Mutating a nanobody against malate dehydrogenase

The target is malate dehydrogenase: MLKKAGVYDKRKLFGVTTLDVLRSETFVAELKGLNVSRTSVPVIGGHSGVTILPLLSQVQYAKWNEDEIEPLTKRIQNAGTEVVNAKAGGGSATLSMAQAAARFARSLVKGLSGETVVECTYVEGYGKYARFFSQPVRLGKEGVEEILPIGPLSNFEQQALENMLPTLHADIELGEKFING

The starting nanobody, numbered sequentially like the target, is: QVQLVESGGGLVQAGGSLTLSCVASGRTSGIFILGWFRQAPGKEREFVAAIIIINGETNYADSVKGRFTISRDDAKNTVYLQMNSLKPEETAVYYCAAVVAVRRGGGQFWEIYWGQGTQVTVSS

Structure prediction before any mutation:
Amino acid sequence: MLKKAGVYDKRKLFGVTTLDVLRSETFVAELKGLNVSRTSVPVIGGHSGVTILPLLSQVQYAKWNEDEIEPLTKRIQNAGTEVVNAKAGGGSATLSMAQAAARFARSLVKGLSGETVVECTYVEGYGKYARFFSQPVRLGKEGVEEILPIGPLSNFEQQALENMLPTLHADIELGEKFING
Amino acid sequence: QVQLVESGGGLVQAGGSLTLSCVASGRTSGIFILGWFRQAPGKEREFVAAIIIINGETNYADSVKGRFTISRDDAKNTVYLQMNSLKPEETAVYYCAAVVAVRRGGGQFWEIYWGQGTQVTVSS
């Protein structure tokens, strides 16, 4: 309750995490032959490179070979670069961001209307891993109602989380210097 | 920051119609949701309708679907709520809300801004 009250004052969310979620869900559904509209992939950490960590071990209905995890994780982490290169030939990065913004906005409207909705989003949280961190968030009538735990991690995911932290801390410090400057 | 000013409230007989307006000013380029909420005396503020700016998608509370329409005029930074077939239980202060993207700490965040409200009274 007290931690939830402190979080009420920080109802700030980051739409870039939603793009990483959409990309992860698309890639997993493609690889595993799943319905993308029913494929949920939590994404934690930050919003660039090694700081993007899809929790593939938590994807319902997916069975994983050990040799699939790291290549798919790296593909997701590099998806922004892949999208830019492919869009030189036929697509728009602006459209992909529009899809992410629309999805997040839809989830937030559902929360504001009283529905229980969970999205992974970048929040100023408890500082357990970093001052800002993407993780599951319950949206509700006040915006961010609760910051949820990230659940159990596989050995790969635990190592990836530990490995991202120096980069994530540096990214946060750089971003704060430019904004506060 | 964003400033929101509602207008169009008033007294109307049950079954009647009313159009609310909300003009947004200030840093409006970051608005990605515009919406309407209402609060009757002694009750919690409740959701009425919202419009998602990037794609025009609308959402309504079940109690108003089919009777209320949210719309916007981008040139005027204005959002409207057309309320038809009004019922006495819809007597409330109606608030305009904007969800605005804000940049901070290397990321984008959002904040909710509220107007001062406009009174709607539906007489039986």
């Amino acid at each position: 309750m007290l931690k939830k009250a402190g979080v009420y004052d920080k109802r700030k969310l980051f739409g870039v995490t939603t793009l990483d979620v959409l990309r992860s869900e698309t890639f997993v559904a493609e690889l595993k032959g799943l319905n993308v509209s029913r494929t949920s992939v939590p994404v934690i950490g930050g919003h660039s490179g090694v700081t993007i960590l899809p929790l593939l071990s938590q994807v319902q209905y997916a069975k994983w070979n050990e040799d699939e995890i790291e290549p798919l994780t790296k593909r997701i982490q590099n998806a922004g670069t892949e999208v830019v290169n492919a869009k030189a030939g036929g697509g728009s990065a602006t459209l992909s961001m529009a899809q992410a913004a629309a999805r997040f906005a839809r989830s937030l409207v559902k929360g504001l209307s009283g529905e229980t909705v969970v999205e992974c989003t970048y929040v100023e949280g408890y500082g357990k891993y970093a001052r800002f961190f993407s993780q599951p968030v319950r949206l509700g009538k006040e915006g961010v109602e609760e910051i949820l735990p990230i659940g159990p991690l596989s050995n790969f995911e635990q190592q990836a989380l530990e490995n991202m932290l120096p980069t994530l801390h540096a990214d946060i410090e750089l971003g704060e210097k430019f904004i506060n400057g | 920051q964003v400033q929101l000013v509602e207008s169009g409230g008033g007294l109307v007989q049950a079954g009647g119609s009313l159009t609310l307006s909300c003009v947004a000013s200030g840093r409006t380029s970051g608005i990605f949701i515009l919406g309407w909420f209402r609060q009757a005396p002694g009750k919690e503020r409740e959701f009425v309708a919202a419009i998602i700016i990037i794609n025009g998608e609308t959402n309504y509370a079940d109690s108003v679907k089919g009777r209320f329409t949210i719309s916007r005029d981008d040139a005027k930074n204005t959002v409207y709520l057309q309320m038809n077939s009004l019922k006495p239980e819809e007597t409330a202060v109606y608030y305009c809300a904007a969800v605005v993207a804000v940049r901070r700490g290397g990321g984008q965040f959002w904040e909710i801004y509220w107007g001062q409200g406009t009174q709607v009274t539906v007489s039986s």

All structures and binding outcomes described here are computed, not measured by experiment.

1. The first step is N55->R/G106->S. In the binder's CDR2, N55 grazes target A102 and R106; in CDR3, the G106 backbone hydrogen-bonds to target H47. The variant underperforms the starting design in silico. Both new side chains only skim the target, and the H47 bond disappears, along with one from binder G105 to target E176. The loop may need glycine's flexibility, though the arginine could also be responsible.

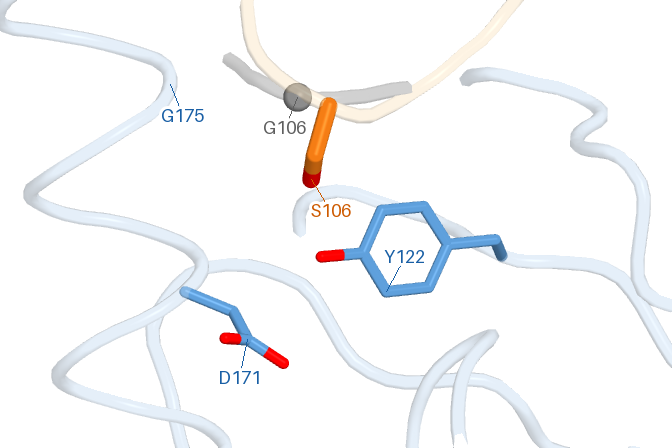
G106->S near target Y122, D171 and G175, with the old side chain in gray, the new in orange and target residues in blue. Throughout, dashed lines are the polar contacts of just the one model drawn; the discussion ignores those that don't recur across predictions.

2. F32->L/Q108->P/F109->E/E111->R follows. Binder F32 rests on target A105, Q108 on F14, and F109 among L13, Y122, V123 and F132; E111 is free. Predicted affinity is about unchanged, and the start remains the incumbent. The binder shifts, bringing its L32 to target F14 and its P108 to L13 and Y122. New packing may offset the loss of the phenylalanine, whose replacement sits near the like-charged target E124.

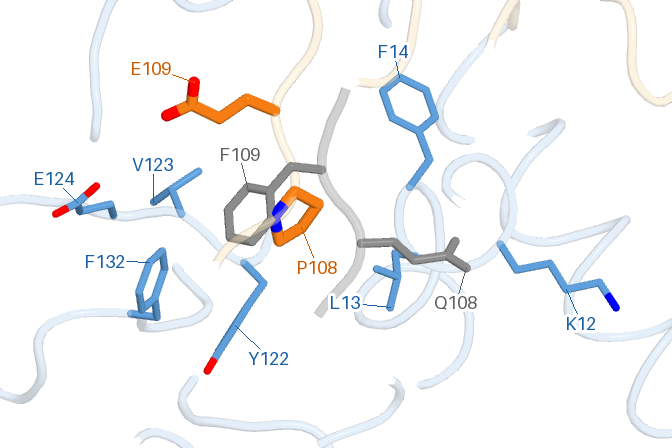
F109->E and Q108->P with target L13, F14, Y122, E124 and F132.

3. The mutations are I33->P/I52->V/R103->H/G106->S. Binder I33 covers target A105, L108 and V109, I52 meets A105 and R106, R103 brushes I179, and G106 bonds to H47. Predicted affinity decreases sharply. Although the serine hydrogen-bonds to target Y122, the proline and histidine find no partner, and the valine slips to A102. Lost nonpolar coverage of this target helix is a likely cause.

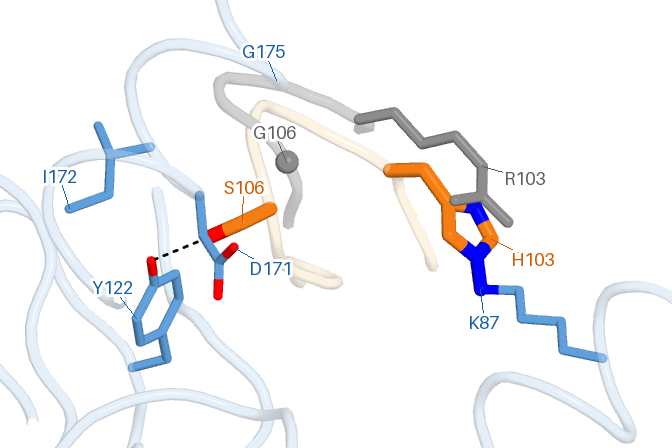
G106->S and R103->H with target Y122, D171, I172 and G175.

4. I52->G/F109->D replaces the binder's isoleucine against target A105 and R106 and its phenylalanine against L13, Y122, V123 and F132. The result is a far poorer predicted binder. Neither new residue holds a contact, and binder I54 leaves target A102. An acid at binder 109 was tolerated in different company in step 2, so suspicion falls more on the missing isoleucine.

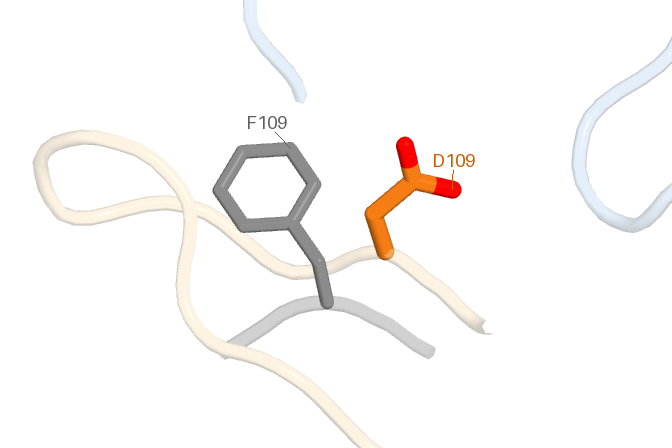
F109->D, with the old binder overlaid on the new pose and no target residue near enough to draw.

5. In A50->S/G106->R, the binder's alanine starts against target V109 and its glycine bonded to H47. The pair is predicted to weaken binding. The serine retains only a glancing contact with V109, and the arginine skims H47, D171, L174 and G175 without forming a salt bridge. Both mutations seem to trade a snug fit for polarity that finds no partner.

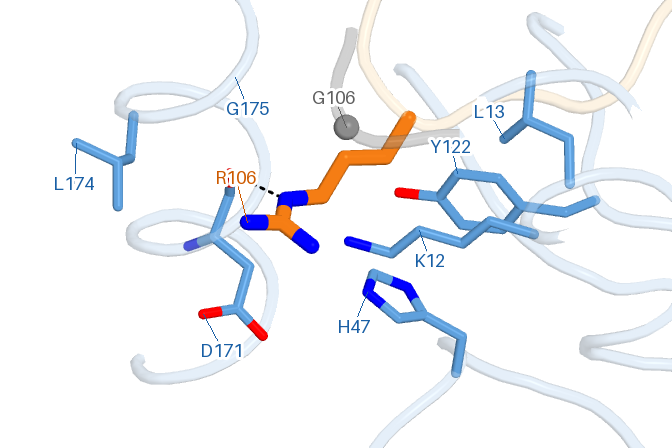
G106->R with target H47, Y122, D171, L174 and G175.

6. R104->Y/Q108->P/F109->M alters CDR3. Binder R104 lies on target F132 and pairs with E124, but is also near the positive R131; Q108 touches F14, and F109 touches L13, Y122, V123 and F132. This variant outperforms the start in silico and becomes the incumbent. In a shifted pose, the tyrosine keeps target F132, the proline spans L13, F14 and V16, and the methionine holds Y122, V123 and F132. Broader nonpolar packing and relief of repulsion plausibly outweigh the lost salt bridge.

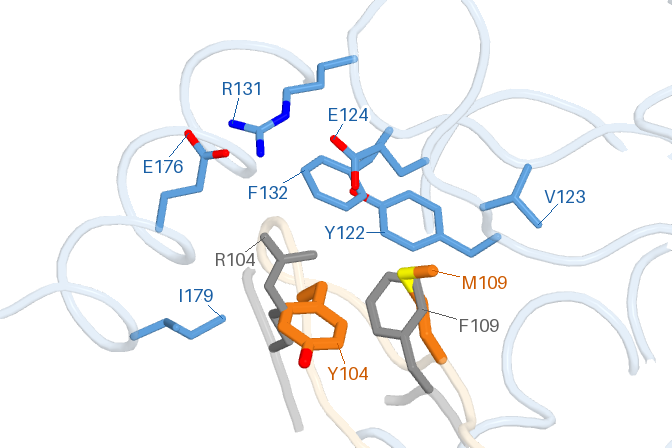
F109->M and R104->Y with target Y122, V123, E124, R131 and F132.

7. Next comes I52->Y/I54->V/N59->V. These CDR2 residues line a target helix, I52 at A105 and R106, I54 at A98 and A102, and N59 at V109. The set is predicted to be very harmful. The tyrosine keeps the same partners, but both valines make only marginal contact, and binder F32, I33 and A50 lose packing on the helix. A bulky ring beside shortened neighbors may spoil the fit, despite salt bridges gained to target K141 and E142.

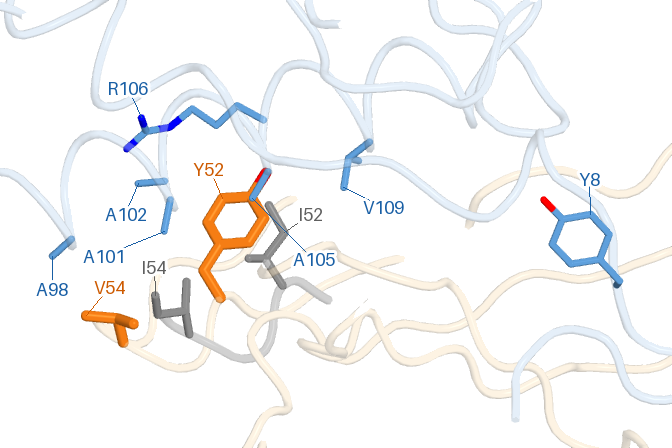
I52->Y and I54->V with target A98, A102, A105, R106 and V109.

8. I53->V/G105->R changes a binder isoleucine with no lasting contact and a glycine whose backbone now bonds to target Y122. Predicted affinity decreases. The valine remains uninvolved, while the arginine loses the bond and only brushes target R131, F132 and E176. Binder P108 and M109 also shed contacts, suggesting that a large side chain here disturbs the loop.

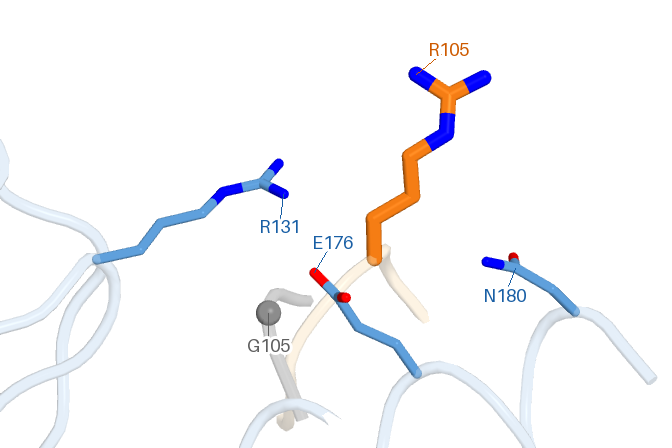
G105->R near target R131, E176 and N180, with the old binder overlaid on the new pose.

9. The step is L34->I/I54->L/A101->H/Y104->F. Binder L34 has no target partner, I54 meets A98 and A102, A101 meets F14, and Y104 meets F132. The variant underperforms the incumbent in silico. The phenylalanine adds target L2, L13 and I179, but the leucine keeps only A98, the histidine loses F14, and binder P108 and M109 loosen. The scattered losses apparently exceed the local gain.

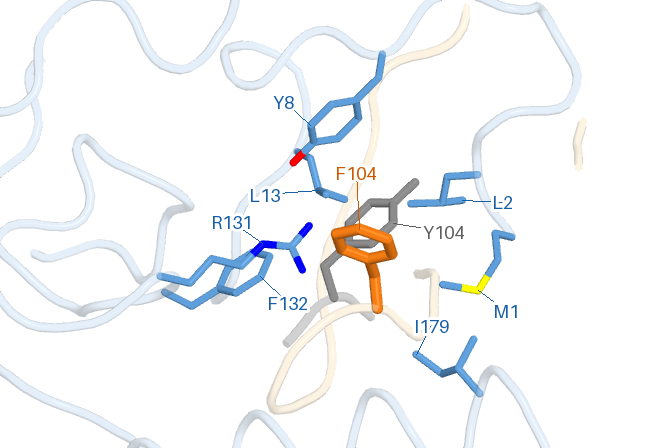
Y104->F with target L2, L13, F132 and I179.

10. F32->L/G105->L replaces the binder ring lying on target F14, A105 and L108, and the glycine bonded to Y122. Binding is predicted to weaken. Binder L32 keeps only F14; L105 reaches F132, E176 and I179 but gives up the hydrogen bond. As in step 8, binder P108 loses target V16 and M109 loses V123, which suggests that bulk at binder 105 displaces the loop.

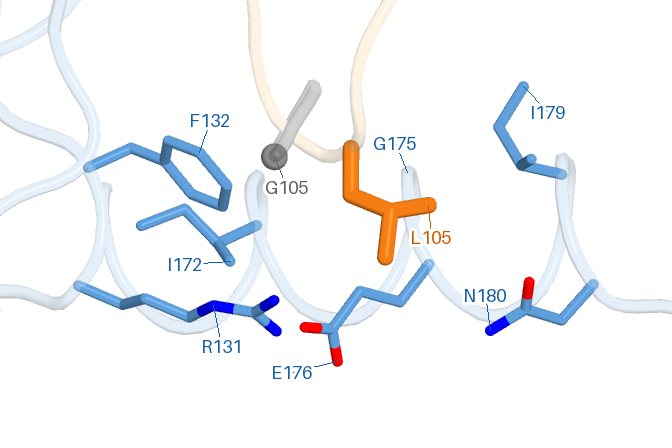
G105->L with target F132, E176 and I179.

11. S29->I/L34->M involves CDR1 residues that have no persistent contact with the target. It yields a poorer predicted binder. Neither replacement engages the target, yet the pose moves: binder F32 and A101 leave target F14, while Y104 and M109 gain L13. Direct contacts do not explain the result; an effect on loop shape is possible.

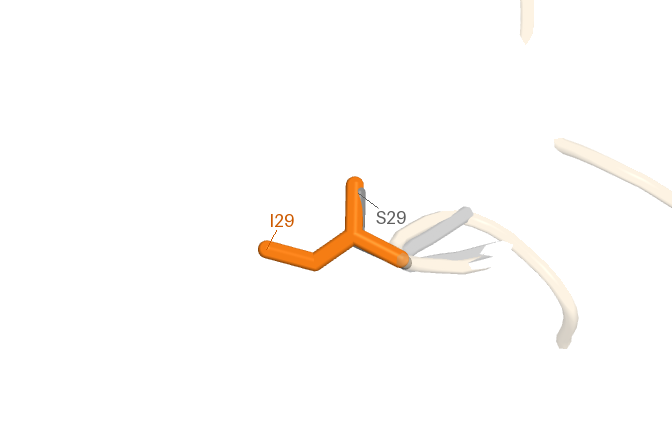
S29->I, with the old binder overlaid on the new pose and no target residue within drawing range.

12. In T28->Y/I112->L, binder T28 starts clear of the target, and I112 lightly touches target L112, E142 and G143. The pair is predicted to strengthen binding and is carried forward. The tyrosine makes no lasting contact, but the leucine lies against target K12 and hydrogen-bonds with it backbone to backbone. In the new pose, binder R45 pairs with target E142 and Y104 reaches Y8 and L13, though F32 disengages. Anchoring CDR3 beside the target's L13–G15 strand may account for the gain.

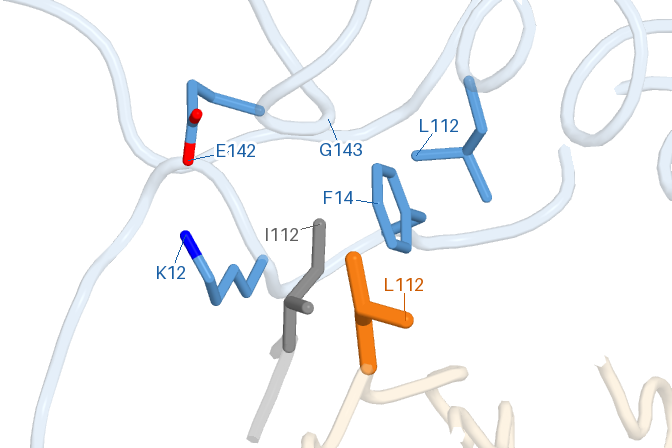
I112->L with target K12, F14, L112, E142 and G143.

13. I52->M/G106->S revisits the binder isoleucine on target A105 and R106, and the glycine now grazing D171, I172 and G175. Predicted affinity falls steeply. The methionine keeps the same partners, the serine has none, and binder R45 loses its salt bridge to target E142. These modest changes hardly explain so large a drop; isoleucine's branched shape or glycine's backbone freedom may matter.

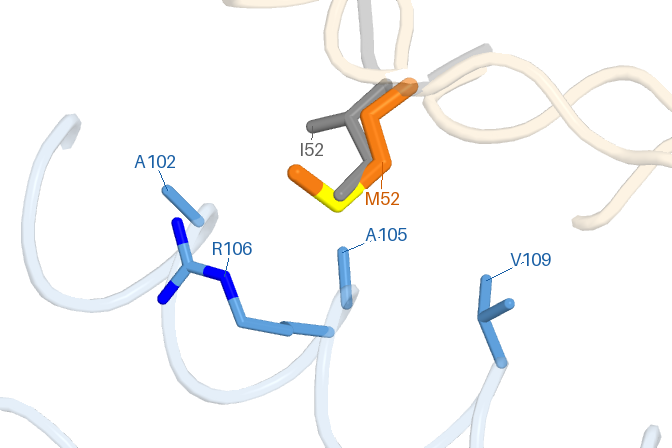
I52->M with target A102, A105, R106 and V109.

14. The mutations are I33->K/I54->Q/Y104->A. Binder I33 covers target A105, L108 and V109, and I54 touches A98; Y104 sits among Y8, L13, F132 and I179 and hydrogen-bonds to R131. The variant underperforms severely in silico. No reliable complex emerges, so new contacts cannot be assigned. Putting polar groups against the nonpolar helix while removing an aromatic anchor probably undermines both regions.

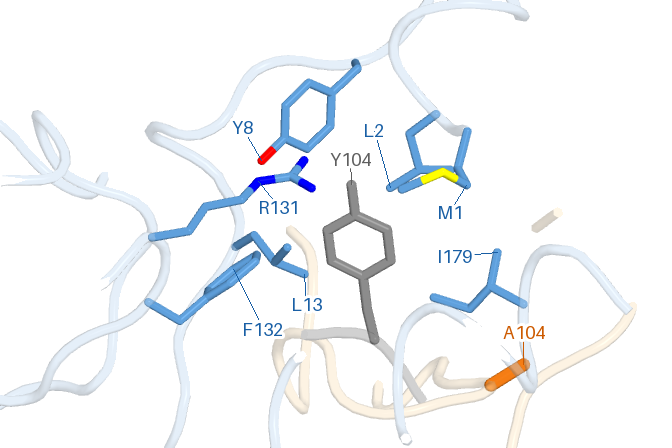
Y104->A near target Y8, L13, R131, F132 and I179, with the variant overlaid on the earlier design's pose.

15. M109->L/W110->F/E111->R changes consecutive CDR3 residues. Binder M109 contacts target L13, F14, G15, Y122 and F132; W110 bonds to the F14 backbone and touches F14, V16, A101, F104 and A105; E111 rests on L13. The combination is predicted to be harmful. The leucine loses G15 and F132, and the arginine keeps L13. The phenylalanine stays with F14 and V16, ceding the helix contacts to binder F32. Leucine's shorter reach may contribute, as may binder Y104 leaving target Y8 and L13.

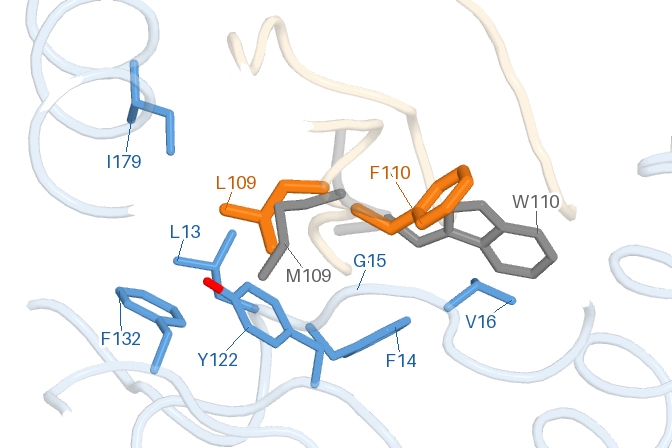
W110->F and M109->L with target L13, F14, G15, V16, Y122 and F132.

16. E57->D/G106->N acts on the binder's salt bridge to target R106 and its light contact with D171, I172 and G175. This is a much poorer predicted binder. The aspartate preserves the bridge, but the asparagine finds no partner, and in the altered pose binder R45 loses target E142 while Y104 loses Y8 and R131. Replacing the glycine may reshape CDR3, or the shorter acid may pull the binder out of position.

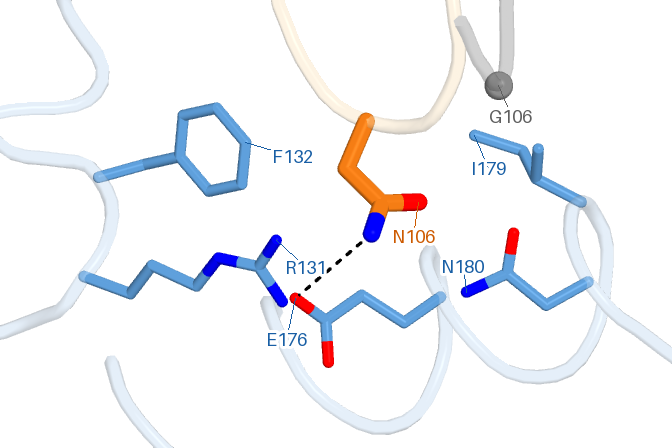
G106->N near target R131, F132, E176 and I179, with the old binder overlaid on the new pose.

17. In G56->S/G107->P/W110->F/E111->R, both binder glycines start without stable contacts, W110 spans target F14, V16 and the helix, and E111 touches L13. Predicted affinity increases, making this the incumbent. The proline settles against target T17, H47 and Y122, the serine stays free, and binder F32 returns to the helix. Binder F110 and R111 make the same contacts as in step 15, so the difference lies in keeping M109 or replacing the glycines. The proline, which adds packing and should stiffen the loop, is a plausible contributor.

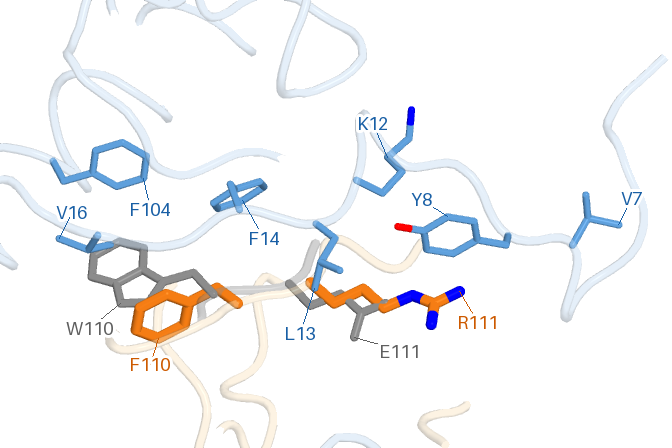
W110->F and E111->R with target K12, L13, F14, V16 and F104.

The best design combines steps 6, 12 and 17, has a confidently modelled interface, and is a far better predicted binder than the start: QVQLVESGGGLVQAGGSLTLSCVASGRYSGIFILGWFRQAPGKEREFVAAIIIINSETNYADSVKGRFTISRDDAKNTVYLQMNSLKPEETAVYYCAAVVAVRYGGPPMFRLYWGQGTQVTVSS

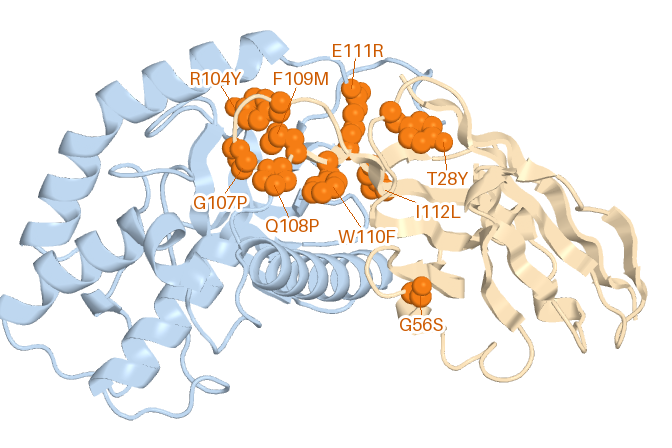
The final complex, with the target in pale blue, the binder in pale orange and side chains that differ from the start as orange spheres.

The predictions favor a close nonpolar fit along the target helix from A98 to S113. Binder F32, I33, F37, F47, A50, I52 and I54 supply it, while E57 pairs with target R106, and framework E44 and R45 pair with target K141 and E142. Every variant replacing binder I33 or I52 is predicted to be far weaker, although each carries other mutations too.

In CDR3, the predictions favor backbone hydrogen bonds from binder P108, F110 and L112 to target V16, F14 and K12, supported by largely nonpolar side chains. These include tyrosine at binder 104 against target Y122 and I179, proline at 107 against T17 and H47, and methionine at 109 against L13, F14, Y122 and F132. Binder 105 and 106 appear best left as glycine. The changes to avoid, on these predictions, are side chains at those glycines, polar groups against the nonpolar helix face, and either more or less bulk at binder 52.